# Substitutions at the interface between a minibinder and ribosomal protein L30

The target is the bacterial 50S ribosomal protein L30: MAVKETTSNKTQEKTRTKAEAQKARSPEKQLKVKLVRSLIGRPKQQREVVKGLGLRKINSEATRKDCPEIWGMINKVRHLVEVEELEKK

The starting design is a minibinder of 75 residues: QRREGRRFLRFVRRNFSDDTFEDMRDMIEDFLDGGNYTERIIDQIFRDLLKIARPRNRPRIIRFQRFLKRILRAR

The predicted pose of the binder on its target:
């Protein structure tokens, strides 16, 4: 009984976001990566990976391409970062 | 404030690795330039620094941590 079919007033609120979403799909698989732990005392490899992701200070964020190379870097420092996928699929 | 920052960074250069010095320099310069920090973030950074510090160096580190928190509270 939780069916909601009273959406007869569904306006085609075709928000312009539809066209912009299509534009964003070219770089569309993007990740927001946030540094949430300090780099003090971390092995050099981890520090370089974090910096290679474009992260310089705690709580800073970088937008990166969602691709295997970037995920490989993230996985090496998963304990230092938080990741959010930016484009809904 | 910057003079105290430079003095602390000389201490860090003498007592820690080059990598730790660079990380502390970047943090301190960003803080003094008005970067967005909280006491929790400062405490996390300095807890990590204290973990790798020699015991004899801890009082100096704690004093500078308190100095930064005083600056933060005055903002």
């Amino acid at each position: 009984m939780a069916v909601k079919e009273t959406t007869s007033n569904k306006t085609q609120e075709k928000t312009r976001t539809k066209a912009e979403a299509q534009k964003a799909r070219s770089p569309e698989k993007q990740l927001k990566v946030k540094l949430v732990r300090s780099l003090i005392g971390r092995p050099k490899q981890q520090r370089e990976v974090v910096k290679g992701l474009g992260l310089r200070k705690i709580n800073s964020e970088a937008t990166r391409k969602d691709c295997p190379e970037i995920w490989g870097m993230i996985n090496k420092v998963r304990h230092l970062v938080e990741v959010e996928e930016l484009e809904k699929k | 404030q910057r003079r105290e920052g430079r003095r602390f960074l000389r201490f860090v250069r003498r007592n820690f690795s080059d990598d730790t010095f660079e990380d502390m320099r970047d943090m301190i310069e960003d803080f003094l330039d008005g970067g967005n920090y909280t006491e929790r973030i400062i405490d996390q950074i300095f807890r990590d620094l204290l973990k790798i510090a020699r015991p004899r160096n801890r009082p100096r580190i704690i004093r500078f941590q308190r100095f930064l928190k005083r600056i933060l509270r005055a903002r």

The site consists mainly of two target loop segments, V36 to R42 and R56 to I58, together with helical R47 and strand residue N59. It offers two hydrophobic side chains, I40 and I58, amid positive charges. In the starting binder, D19, D23 and D30 of helix 2 form salt bridges with this basic surface, helices 2 and 3 both lie against target I40, and I41 of helix 3 meets target I58.

All structures and effects on binding described here are computed, and none is measured. Each mutant is made from, and compared with, the best design so far, called the working design.

## The surface around target I58 and N59

The first mutant, I41Q, is predicted to strengthen binding. In helix 3, isoleucine rests against target I58, whereas glutamine hydrogen-bonds to target N59. Binder I45 now covers I58, and the backbone of binder N36 also bonds to N59. These gains appear to outweigh a lost contact between binder I52 and target G41, and the approach of binder R47 to the like-charged target R37. I41Q enters the working design.

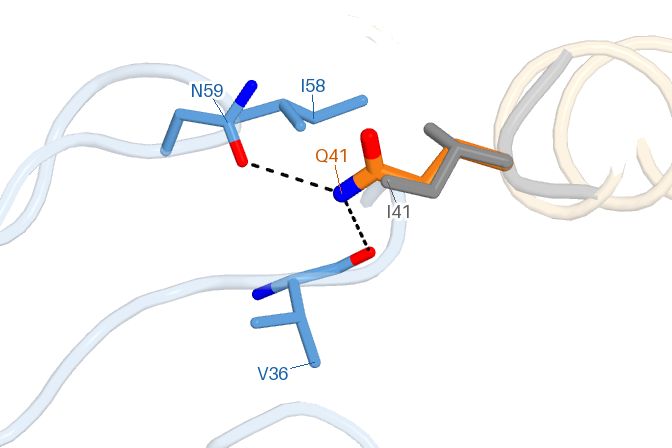
I41Q beside target V36, I58 and N59, with the old binder laid onto the new pose, the old side chain in gray, the new in orange and target residues in blue. The close-ups each come from a single predicted structure, whose polar contacts are dashed; the text follows the consensus of the predictions, so the two can differ.

With Y37F, in the binder loop between helices 2 and 3, the modelled interaction gets stronger. Both rings contact target I58, and binder D30 now also lies against target K57. Removing the hydroxyl plausibly suits the ring to its hydrophobic neighbor. The substitution is carried forward.

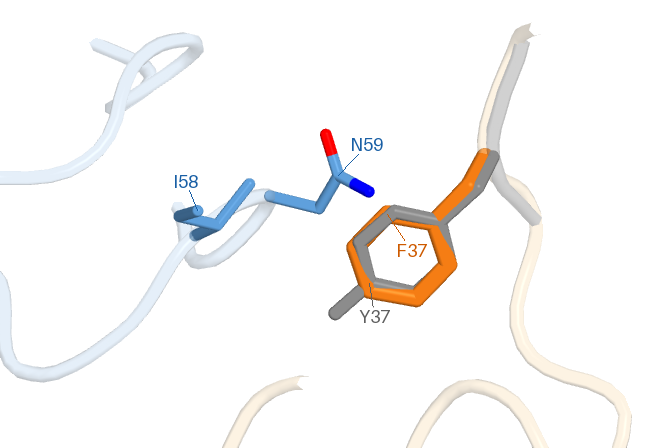
Y37F next to target I58 and N59.

## Helix 2 and the target's basic side chains

D19V is predicted to be neutral. Aspartate both touches target R47 and forms a salt bridge with it, while valine keeps only the packing. The charge pair may be worth little, as is common where water competes for both partners. The working design retains D19.

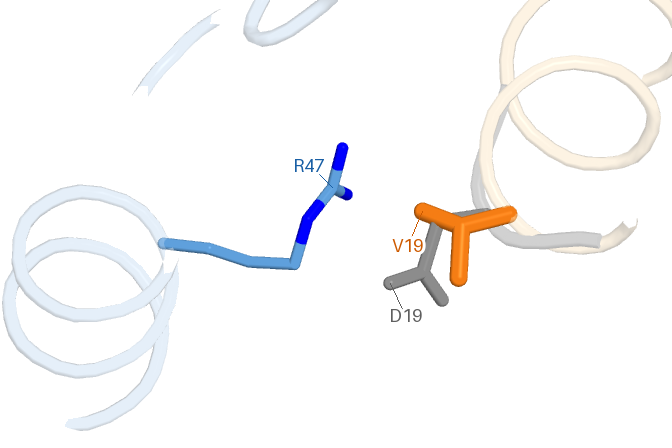
D19V opposite target R47.

Further along helix 2, D30G leaves predicted binding about the same. Glycine gives up the salt bridge and packing with target K57, but binder D26 settles against that lysine and binder L49 against target I40, which may compensate. The substitution is not kept.

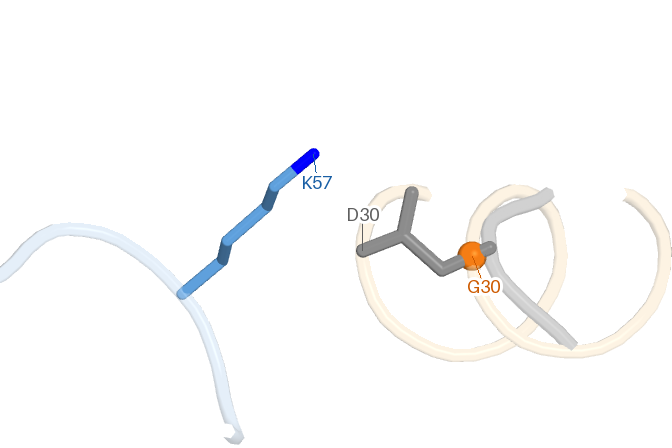
D30G and target K57.

## The binder loop and its flanking helices

D26Y+F37L is predicted to destabilize the complex severely. In helix 2, D26 only grazes target K57, and tyrosine does little more at R56 and K57. Leucine in the loop still meets target I58, but binder T20 and I52 both lose contact with target I40. The pair is rejected, and its cost cannot be assigned to either substitution alone.

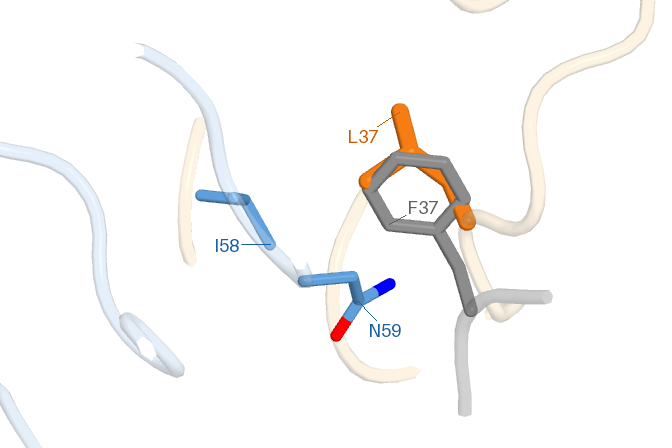
F37L beside target I58 and N59.

For E29Y+F37Y, the modelled interaction gets weaker. Position 29 of helix 2 has no persistent contact with the target as either residue, and both rings at 37 touch target I58. Because F37Y reverses an earlier gain, the restored hydroxyl is the likelier cause, although E29Y may contribute. Neither is adopted.

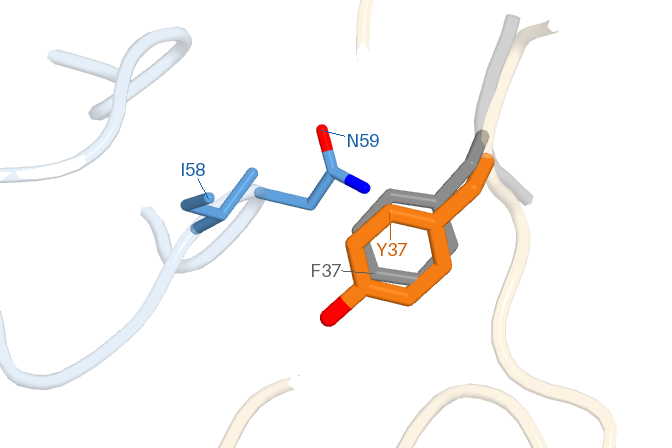
F37Y with target I58 and N59.

The helix 2 mutant D19E+D26Y is predicted to be deleterious. Glutamate preserves the packing and salt bridge with target R47. Tyrosine lies against target K57, while binder D30 loses both its packing and its salt bridge there, suggesting that the ring displaces a better partner for the lysine. The working design is unchanged.

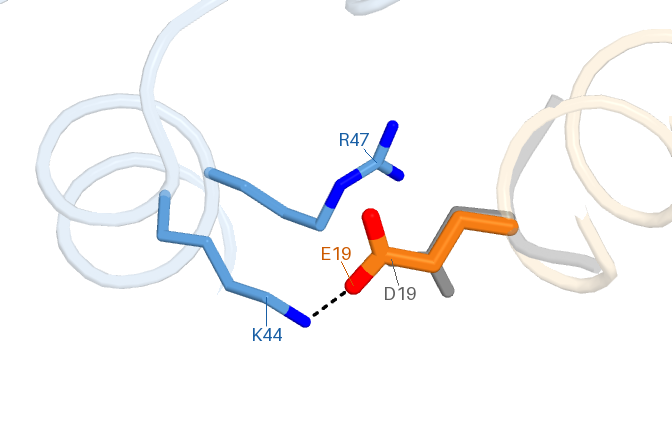
D19E near target K44 and R47.

Q41N is predicted to weaken binding greatly. From helix 3, glutamine hydrogen-bonds both to target N59 and to the backbone of target V36. Asparagine has the same amide on a chain one methylene shorter, and merely brushes target V36, I58 and N59. Binder T20 also parts from target I40. Reach therefore seems to matter as well as polarity, and Q41 stays.

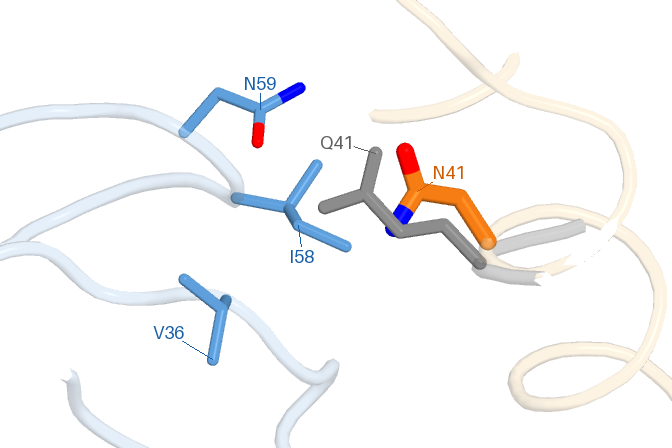
Q41N among target V36, I58 and N59.

In the loop, F37M is predicted to destabilize the complex. Methionine maintains the contact with target I58. Binder Q41 gains packing with I58 and binder L49 with target I40, while binder I45 leaves target S38. These exchanges do not clearly explain the result, but a flexible chain may fit I58 less well than a rigid ring. F37 is retained.

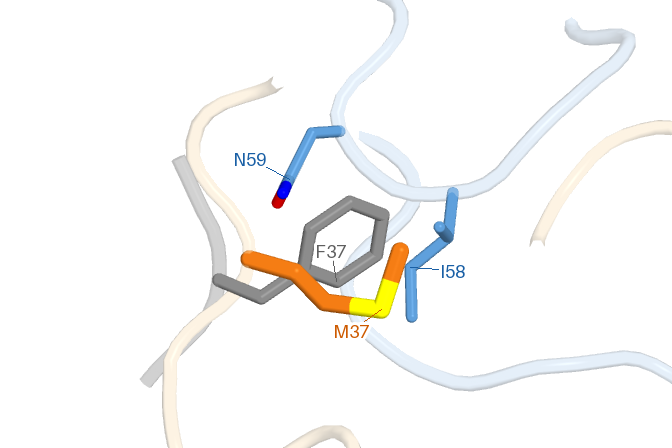
F37M alongside target I58 and N59.

The neighboring substitution N36P makes no appreciable difference to the modelled interaction. The backbone hydrogen bond to target N59 disappears, and proline makes only glancing contact. Either that bond contributes little or a stiffer loop offsets its loss. The working design keeps N36.

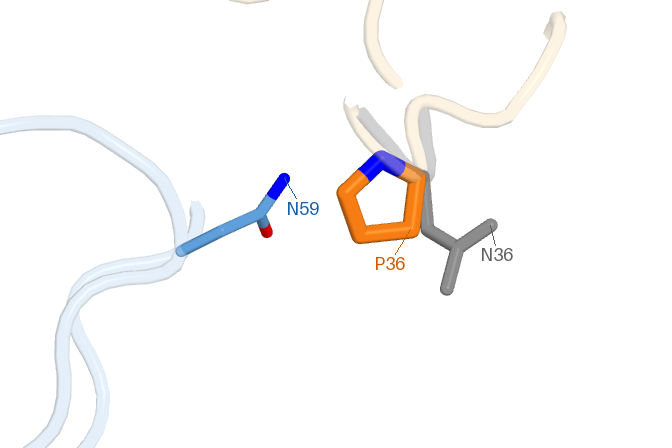
N36P next to target N59.

F37Y+Q44E is predicted to be strongly deleterious. In helix 3, glutamate replaces glutamine's packing against target R37 with a salt bridge. However, the loop tyrosine fails to hold the contact with target I58, and binder I45 separates from target S38. The new charge pair apparently cannot make up for the lost packing, although Q44E is not examined alone. Both are discarded.

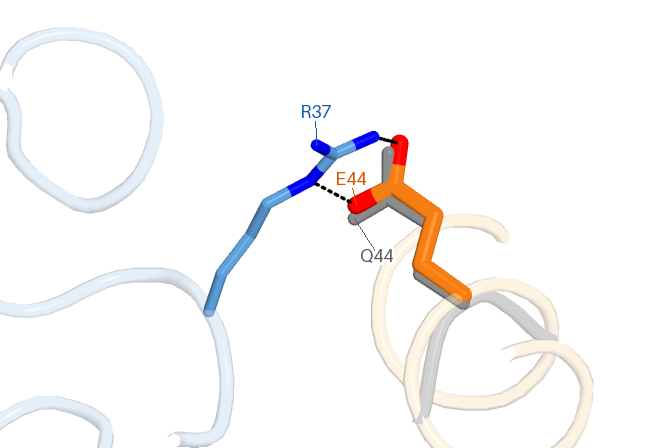
Q44E facing target R37.

With F37W, the modelled interaction gets weaker. Tryptophan still reaches target I58, but binder N36 loses its backbone bond to target N59, and binder D30 its packing and salt bridge with target K57. The larger ring may be accommodated only by disturbing its surroundings. Phenylalanine remains in place.

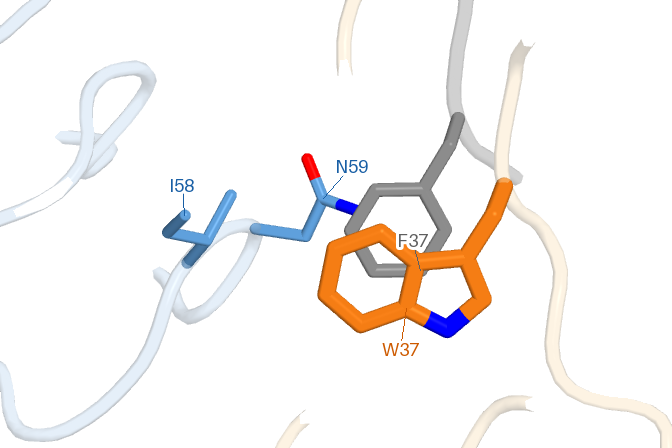
F37W near target I58 and N59.

## The helices along target R37 to R47

The helix 3 mutant Q44D+I45T is predicted to stabilize the complex. Aspartate, like glutamine, lies against target R37, and its charge may complement the arginine even without a salt bridge. Threonine keeps isoleucine's contact with the small, polar target S38 but gives up target I58, which binder M27 now touches. Binder D26 gains contact with target K57, and at target I40 binder L49 comes in as I52 drops out.

The helices thus seem to seat themselves a little differently, and neither substitution can be credited separately. Both join the working design.

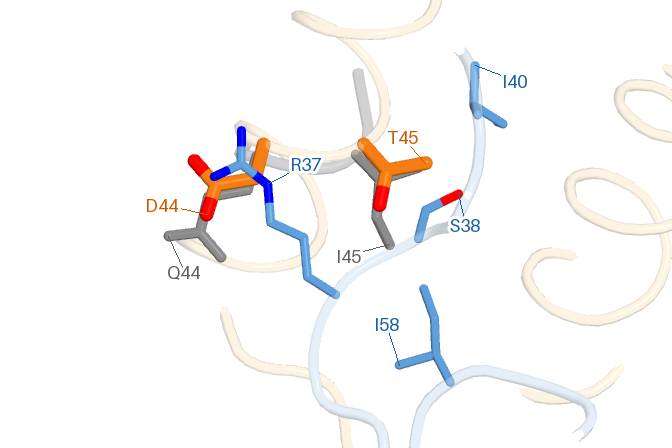
Q44D+I45T with target R37, S38, I40 and I58.

D19E+I52V is predicted to be neutral. Glutamate in helix 2 reproduces the packing and salt bridge with target R47, and position 52 of helix 3 only skims target I40 and G41 with either side chain. Binder M27 loses target I58 and binder L49 loses target I40, at no evident cost. The pair is not carried forward.

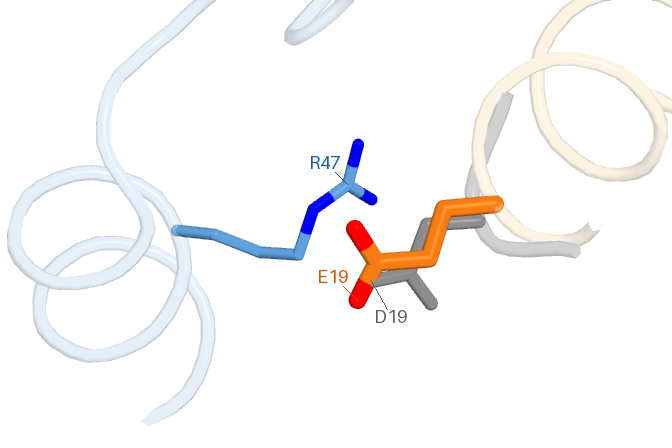
D19E opposite target R47.

On its own, D19E leaves the modelled interaction essentially unchanged. Both acids engage target R47 in the same way, although packing lapses between binder D30 and target K57, and between binder L49 and target I40. This tolerance points to D26Y as the liability in D19E+D26Y, with the caveat that the working design has since changed. D19 stays.

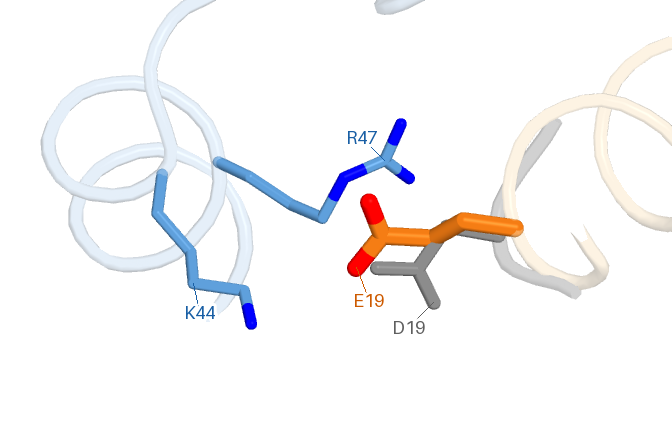
D19E beside target K44 and R47.

L49F, in helix 3, is predicted neither to strengthen nor to weaken binding. Phenylalanine sits against target I40 as leucine does, while binder D48 loses its contact there. The extra bulk appears to redistribute the packing without improving it, and L49 is retained.

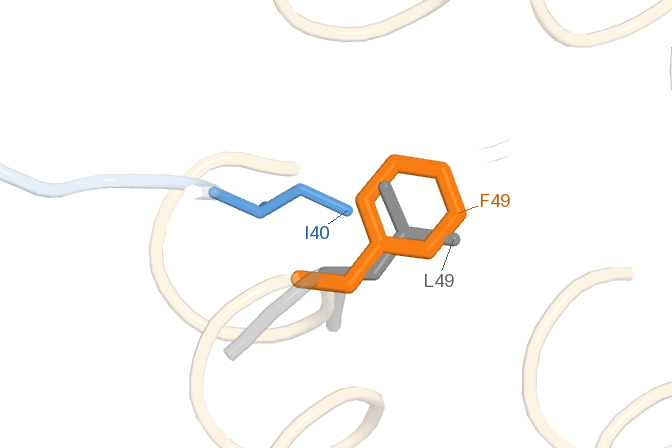
L49F and target I40.

D19Y+F37A is predicted to destabilize the complex substantially. Tyrosine still touches target R47 but exchanges the salt bridge for a hydrogen bond to the backbone of target G41. Alanine contacts target I58 with a much smaller side chain.

The binder also shifts on the site. Its D18 gains a backbone hydrogen bond to target R47, its D23 forms a salt bridge with target K51, and its M27 moves from target I58 to I40, from which binder T20 and D23 withdraw. Loss of the ring is a plausible cause, given the other variants at 37, but the two effects are not separated. The mutant is rejected.

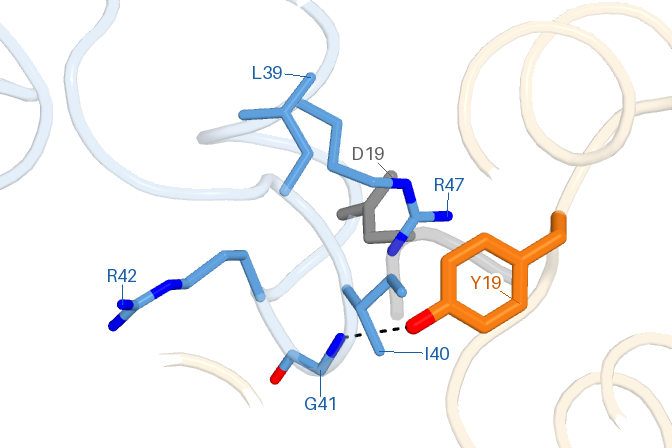
D19Y near target L39, I40, G41, R42 and R47, with the old binder laid onto the new pose.

## The interface as a whole

The best design overall is Y37F+I41Q+Q44D+I45T, which is predicted to bind far more strongly than the starting design and has a confidently modelled interface.

Its sequence is: QRREGRRFLRFVRRNFSDDTFEDMRDMIEDFLDGGNFTERQIDDTFRDLLKIARPRNRPRIIRFQRFLKRILRAR

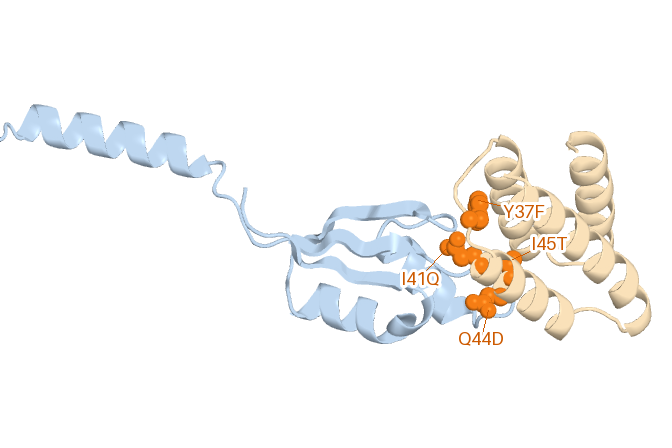
The final complex, with the target in pale blue, the binder in pale orange and the side chains that differ from the start as orange spheres.

The predictions favor precise chemistry at the two binder positions facing target I58 and N59. Position 41 does best with glutamine, whose amide reaches both N59 and the backbone of target V36. Position 37 does best with phenylalanine, a rigid, nonpolar ring against I58. Tyrosine, methionine and tryptophan each fare worse there, as do the double mutants containing leucine or alanine. Opposite target R37 and S38, the predictions favor a short acid at 44 combined with threonine at 45.

Around these positions, binder T20, D23, M24, D48 and L49 enclose target I40, and binder acids pair with target R37, R47 and K57. This region appears more tolerant: the salt bridge from either D19 or D30 can be given up with little predicted effect, and a larger residue at 49 adds nothing. The predictions argue against shortening the amide at 41, replacing the phenyl ring at 37 and, less certainly, placing a bulky aromatic residue at 26 beside target K57.